# Nanobody design against a Variovorax transporter

The target is a transporter from Variovorax, possibly just one domain of it. All structures and changes in binding described here come from computer prediction, and none has been measured.

Target sequence: MNPDIQLRHDVFAQLNWDPAVNACDVDVCVENGVVTLRGEVADEAQRQAAERAARRTEGLTTLQNRLIVRDSAGLHTLTQRTA

Starting nanobody: QVQLVESGGGLVQAGGSLRLSCAASGRTDSVNAYGWFRQAQGKEREFVATIEVADGSTYYTNSVKGRFTISRDDATNTVYLQMNSLKPEDTAIYYCAAMVLDYYEGYKYPEKTIYWGQGTQVTVSS

The two are predicted to dock like this:
């Protein structure tokens, strides 16, 4: 398998299997070993959590976080529960 | 709740094979994906393999490709990990995991819950 394709899958595994991350609208692009996160997340906490999860990936050297925070007017976003 | 019970671990010589089983019960109709993870002594738990429930798509970490196969029996809600050509570096506690996505009316994003089994020890001797 192409190393970039494997790295993309490895990053997706980190995002999908981290309970702090909601990756439903996250895409992972890998070109020549450079990992780019793009798409949308509900808030900045999610944006940072996605980056932390991706950085756990073995073999990752370069990460560009291009995730956009999309405010859904609060009433339609359930990314965290109030304590 | 989803309960996961692993079995099939044990001691095997390098080059040998083992088949792990994971029996799932509870809210299994809500499970989006099953996975296998492993944790070697002194290391963090690492992803091994996953299977998507909807279409049966599988994905493996690079170090196990061509040697391990994840599969699922729909009728029994049992997930398997067939491990061939085992190496000493495969020695670890293996965990079954289930990912549940819960969607609520009026909310764009689901709540994600990961359920874990108790783990089963696999030891590969040289």

Residues are numbered sequentially along each chain, without an antibody numbering scheme.

The starting design sits against a target helix and the loop that follows it. Binder F37, F47, T50, A97, M99 and I114 surround target W17, while Y59 in CDR2 meets H9 and D10 earlier in the helix. From CDR3, K112 hydrogen-bonds to the target backbone near the helix end, K108 forms salt bridges with target D25 and E40, and E111 pairs with target R81.

Trial 1. A33L in CDR1 with M99I in CDR3 ranks better than the start. Alanine only grazes target W17, whereas leucine packs against both N16 and W17, and isoleucine keeps methionine's contacts with that pair. Binder Y109 also gains hydrogen bonds to the target backbone. Fuller hydrophobic packing may explain the gain, though neither substitution is tested alone. Both enter the working design.

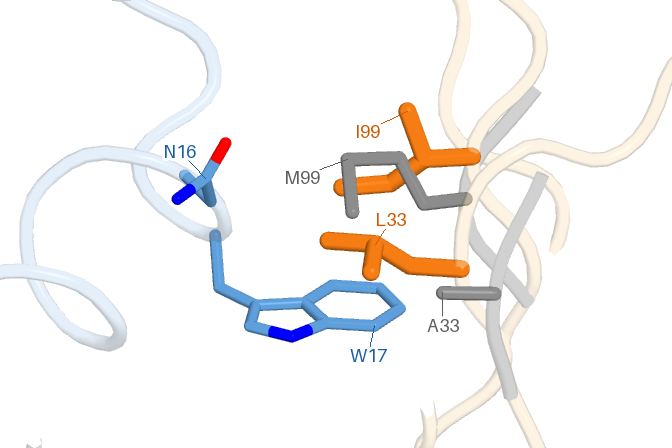
A33L and M99I beside target N16 and W17, with old side chains gray, new ones orange and target residues blue. Throughout, dashed lines are the polar contacts of just the one model drawn; some don't hold up in repeat predictions, and the text doesn't count them.

Trial 2. L33F with Y59R ranks far worse than the working design. Phenylalanine still reaches target N16 and W17, but arginine loses tyrosine's packing on target H9. The pose shifts and binder F47 leaves W17. Crowding at 33 or the missing ring at 59 could be responsible.

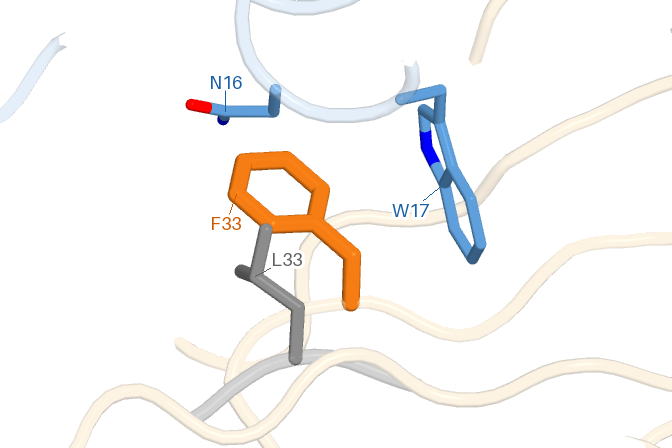
L33F with target N16 and W17.

Trial 3. E105S and Y107G, both in CDR3, are predicted to be harmful together. Serine gives up only a faint contact, while glycine removes packing on target H76 and Q80. The pose moves, and binder K108 loses its salt bridge to target D25. Glycine's flexibility may unsettle the loop.

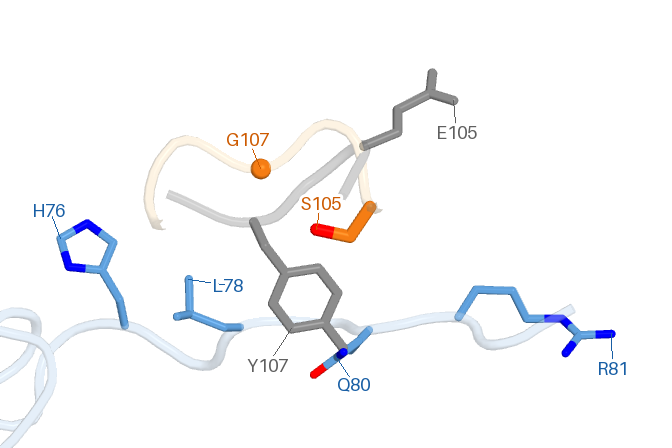
E105S and Y107G near target H76, Q80 and R81.

Trial 4. Combining T50Y in CDR2 with I114V in CDR3 ranks far worse. Tyrosine adds packing on target A13 but loses threonine's hydrogen bond to W17, and binder F47 comes away from W17 too. Valine keeps isoleucine's partners, W17 and P19. The bulky ring plausibly disturbs the pocket around the target tryptophan.

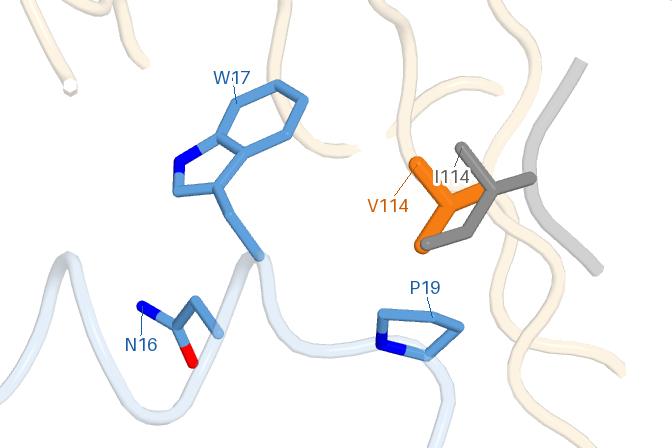
I114V beside target N16, W17 and P19.

Trial 5. Y59D with Y109L is predicted to be very harmful. The tyrosines pack on target H9 and on V41 and A42, respectively. With both replaced, the binder cannot be placed reliably, so the new contacts are unknown. Losing two aromatic surfaces may remove too much support.

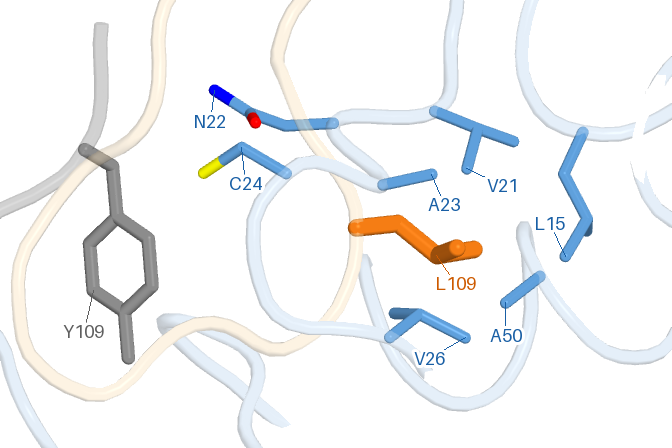
Y109L, laid onto the earlier design's pose, near target V21, N22 and C24.

Trial 6. G35E in CDR1 with Y59W also ranks far worse, and yields no dependable pose. Binder G35 lies at the edge of target W17, so glutamate could force bulk and charge into a hydrophobic pocket. The larger ring at 59, beside target H9, may contribute.

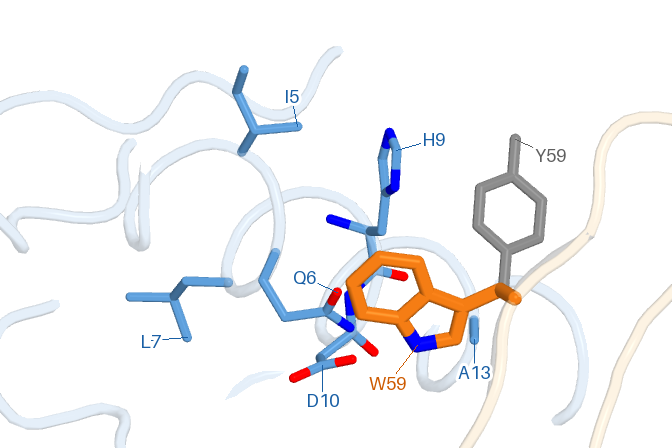
Y59W, laid onto the earlier design's pose, near target Q6, H9 and D10.

Trial 7. The pair E105Y and I114W ranks far worse. Binder E105 only brushes the target's tail, but I114 packs on target W17 and P19, where tryptophan may be too large. The variant's placement is too uncertain to confirm this.

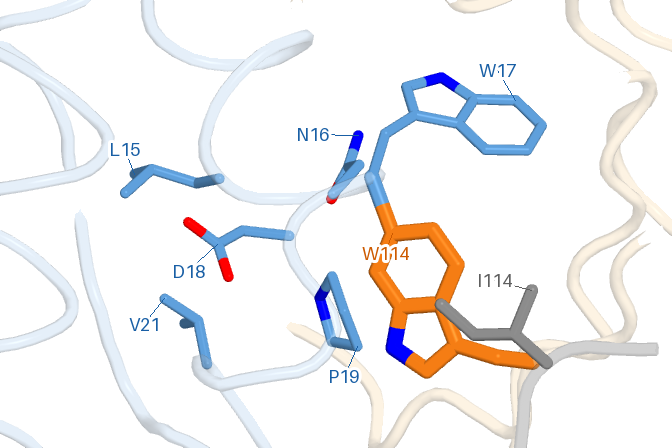
I114W beside target W17, D18 and P19.

Trial 8. A98S with Y109F, both in CDR3, is predicted to be helpful. Serine, like alanine, hardly reaches target W17. Phenylalanine gives up tyrosine's hydrogen bonds to the target backbone, but its packing extends from V41 and A42 to D25, E40 and R70. Broader ring contact may outweigh those bonds. Both substitutions are carried forward.

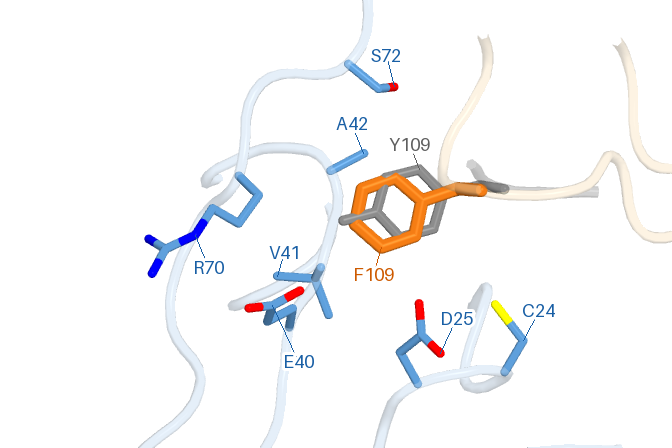
Y109F among target D25, E40, V41, A42 and R70.

Trial 9. L101Y with Y104P in CDR3 ranks worse. Where leucine skims target C24, tyrosine packs on it and hydrogen-bonds to N16. Position 104 has no stable contact before or after, yet binder K108 loses its salt bridges to target D25 and E40. Proline's rigid backbone may reshape the loop.

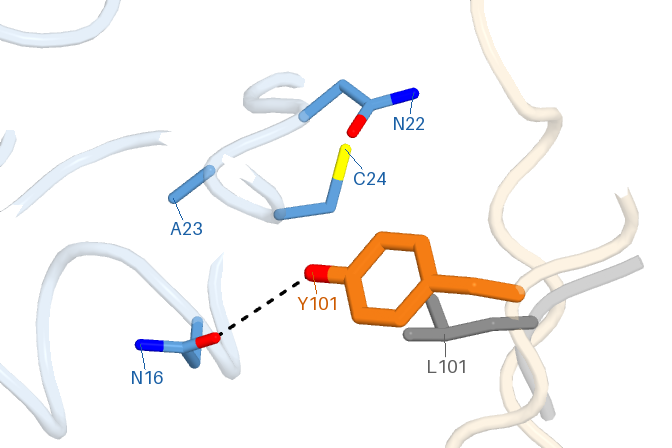
L101Y near target N16, N22 and C24.

Trial 10. Together, G35N and F109R are predicted to be very harmful, and no trustworthy pose emerges. Asparagine adds polar bulk beside target W17, while arginine replaces a well-packed ring with a positive charge near target R70. Either could disrupt the fit.

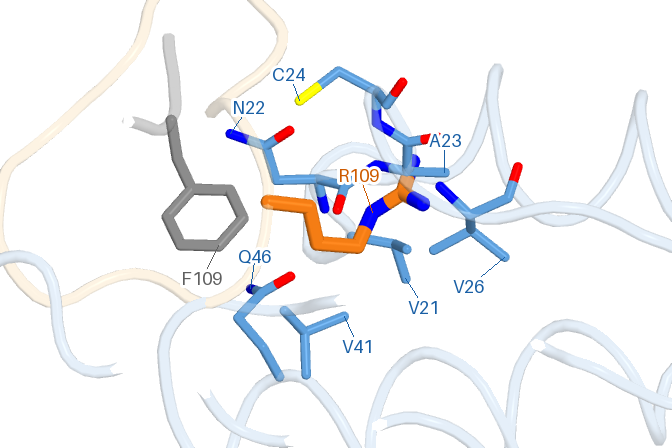
F109R, laid onto the earlier design's pose, near target N22, C24 and V41.

Trial 11. Y59W with Y103S in CDR3 ranks worse. Tryptophan gains a hydrogen bond to target H9 but loses tyrosine's packing on F12, which binder L33 also leaves. Serine drops a slight contact with target C24. The new bond apparently does not repay the lost packing.

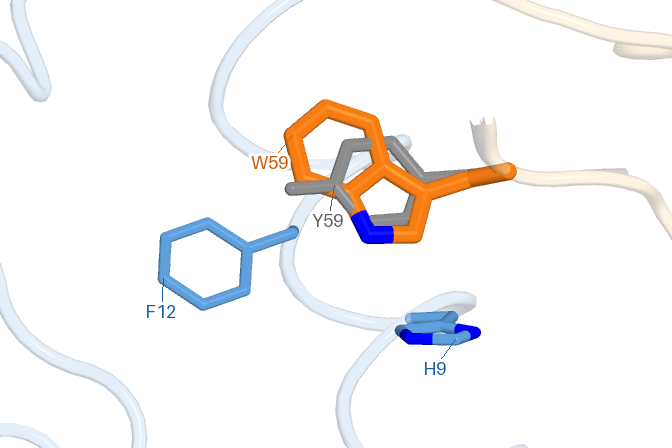
Y59W with target H9 and F12.

Trial 12. Pairing L101Y with K108G is predicted to be harmful. Tyrosine again packs on target C24, but glycine cannot form lysine's salt bridges to target D25 and E40. Packing on target F12 and W17 also thins. As in trial 9, the poorer result accompanies loss of those charge pairs.

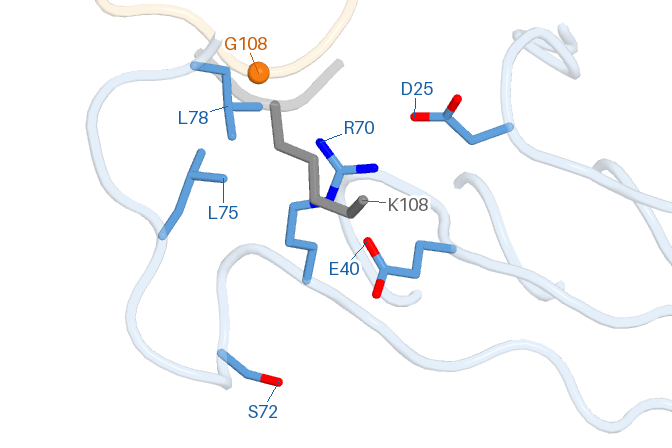
K108G near target D25, E40 and R70.

Trial 13. E52K in CDR2 with L101Y ranks better. Lysine packs on target F12 as glutamate does, tyrosine firms up the contact with target C24, and the backbone of binder Y60 gains a hydrogen bond to target H9. No new salt bridge explains the gain. L101Y has now accompanied both losses and a gain, which suggests that its partner matters. Both substitutions join the working design.

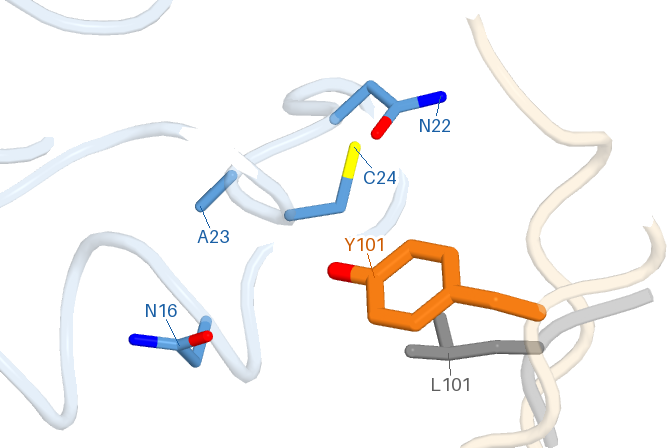
L101Y beside target N16, A23 and C24.

Trial 14. T58Y in CDR2 with E111T in CDR3 ranks worse. Tyrosine finds no lasting contact where threonine grazes target H9. At 111, the neutral side chain gives up the salt bridge to target R81, a likely cost, and binder K108 now lies close to the like charge of target R70.

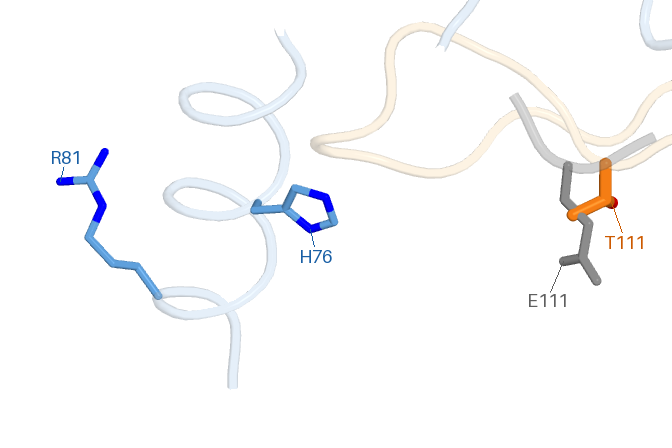
E111T near target H76 and R81.

Trial 15. F109K with K112W is predicted to be very harmful. The ring at 109 is gone, as are the hydrogen bonds from binder K112 to the backbone of target N16, D18 and V21. The binder adopts a different pose, with both new side chains on target F12, suggesting that the original residues help position CDR3.

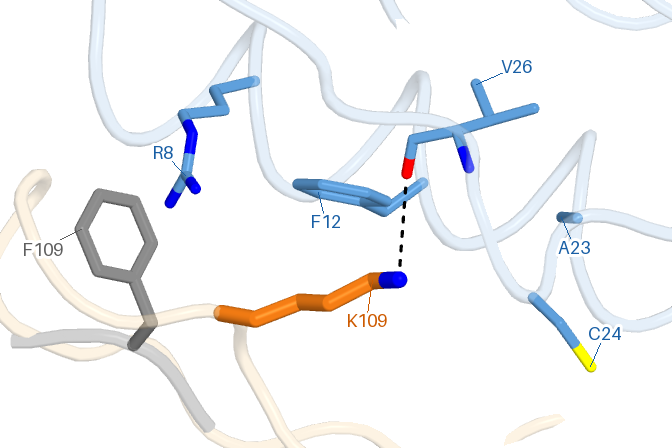
F109K, with the old binder laid onto the new pose, near target R8, F12 and C24.

Trial 16. Y59W with Y101V ranks far worse. Tryptophan retains target H9 and F12, and valine retains C24. However, the pose shifts, binder T50 and K52 leave F12, and Y60 loses its bond to H9. Keeping a residue's own contacts does not guarantee that its neighbors keep theirs.

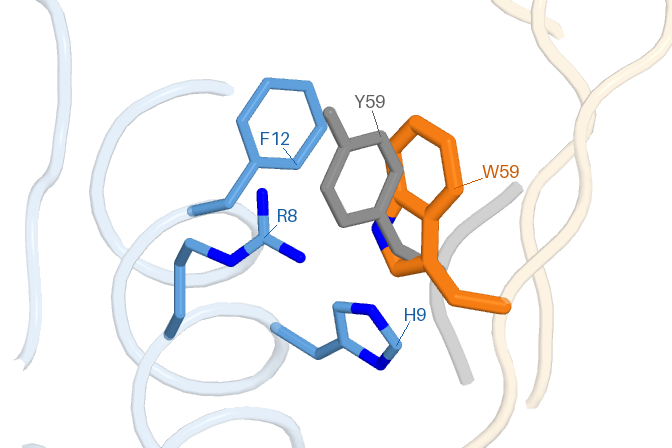
Y59W beside target R8, H9 and F12.

Trial 17. Y107A with F109Y is predicted to be harmless, ranking about the same. Alanine loses most of the contact with target L75 and H76, and tyrosine at 109 packs only on target A42. Binder Y101 gains contacts with target N22 and A23, which may compensate. The tie cautions against crediting F109 alone for trial 8, and the working design stays unchanged.

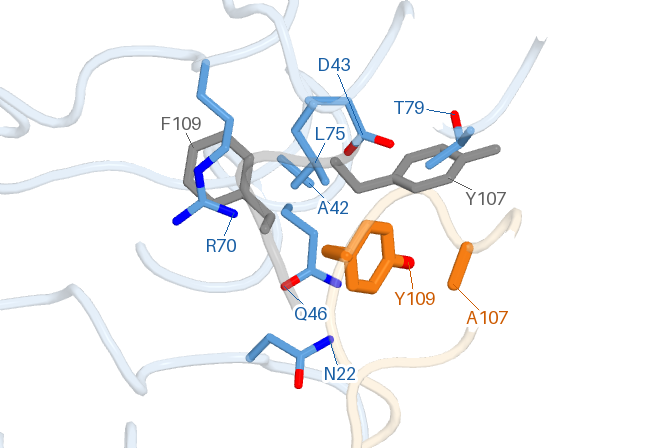
Y107A and F109Y near target A42, R70 and L75.

The best design is the one from trial 13, carrying A33L, E52K, A98S, M99I, L101Y and Y109F. It ranks far better than the start, and its interface is predicted with confidence.

Final nanobody: QVQLVESGGGLVQAGGSLRLSCAASGRTDSVNLYGWFRQAQGKEREFVATIKVADGSTYYTNSVKGRFTISRDDATNTVYLQMNSLKPEDTAIYYCASIVYDYYEGYKFPEKTIYWGQGTQVTVSS

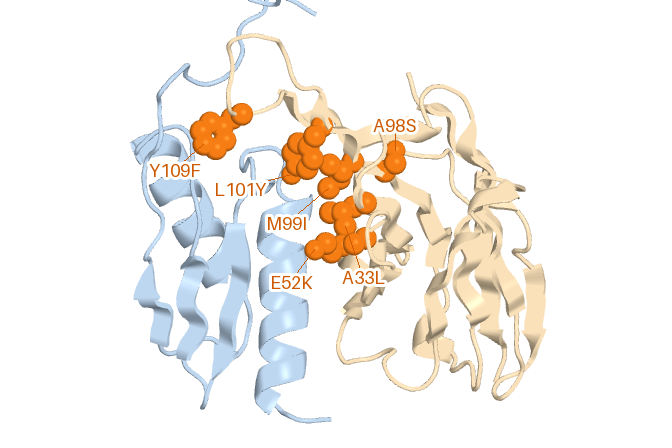
The final complex, with the target pale blue, the binder pale orange and side chains that differ from the start as orange spheres.

The predictions favor a snug, mostly hydrophobic pocket around target N16 and W17, built from binder L33, F37, F47, A97, I99 and I114, with T50 supplying a hydrogen bond. Along the helix, they favor Y59 against target H9 and F12, as every variant replacing it ranks lower. In CDR3, they favor phenylalanine or tyrosine at 109 by target A42, with Y101 on target C24. They also favor keeping K108 for the acidic target E40, E111 for target R81, and K112 for the backbone at the helix end.

The predictions disfavor added bulk at binder positions 35, 50 and 114, nonaromatic residues at 109, and glycine or proline at the CDR3 positions where they are tried. Because every trial changes two residues, these preferences for single positions remain inferences.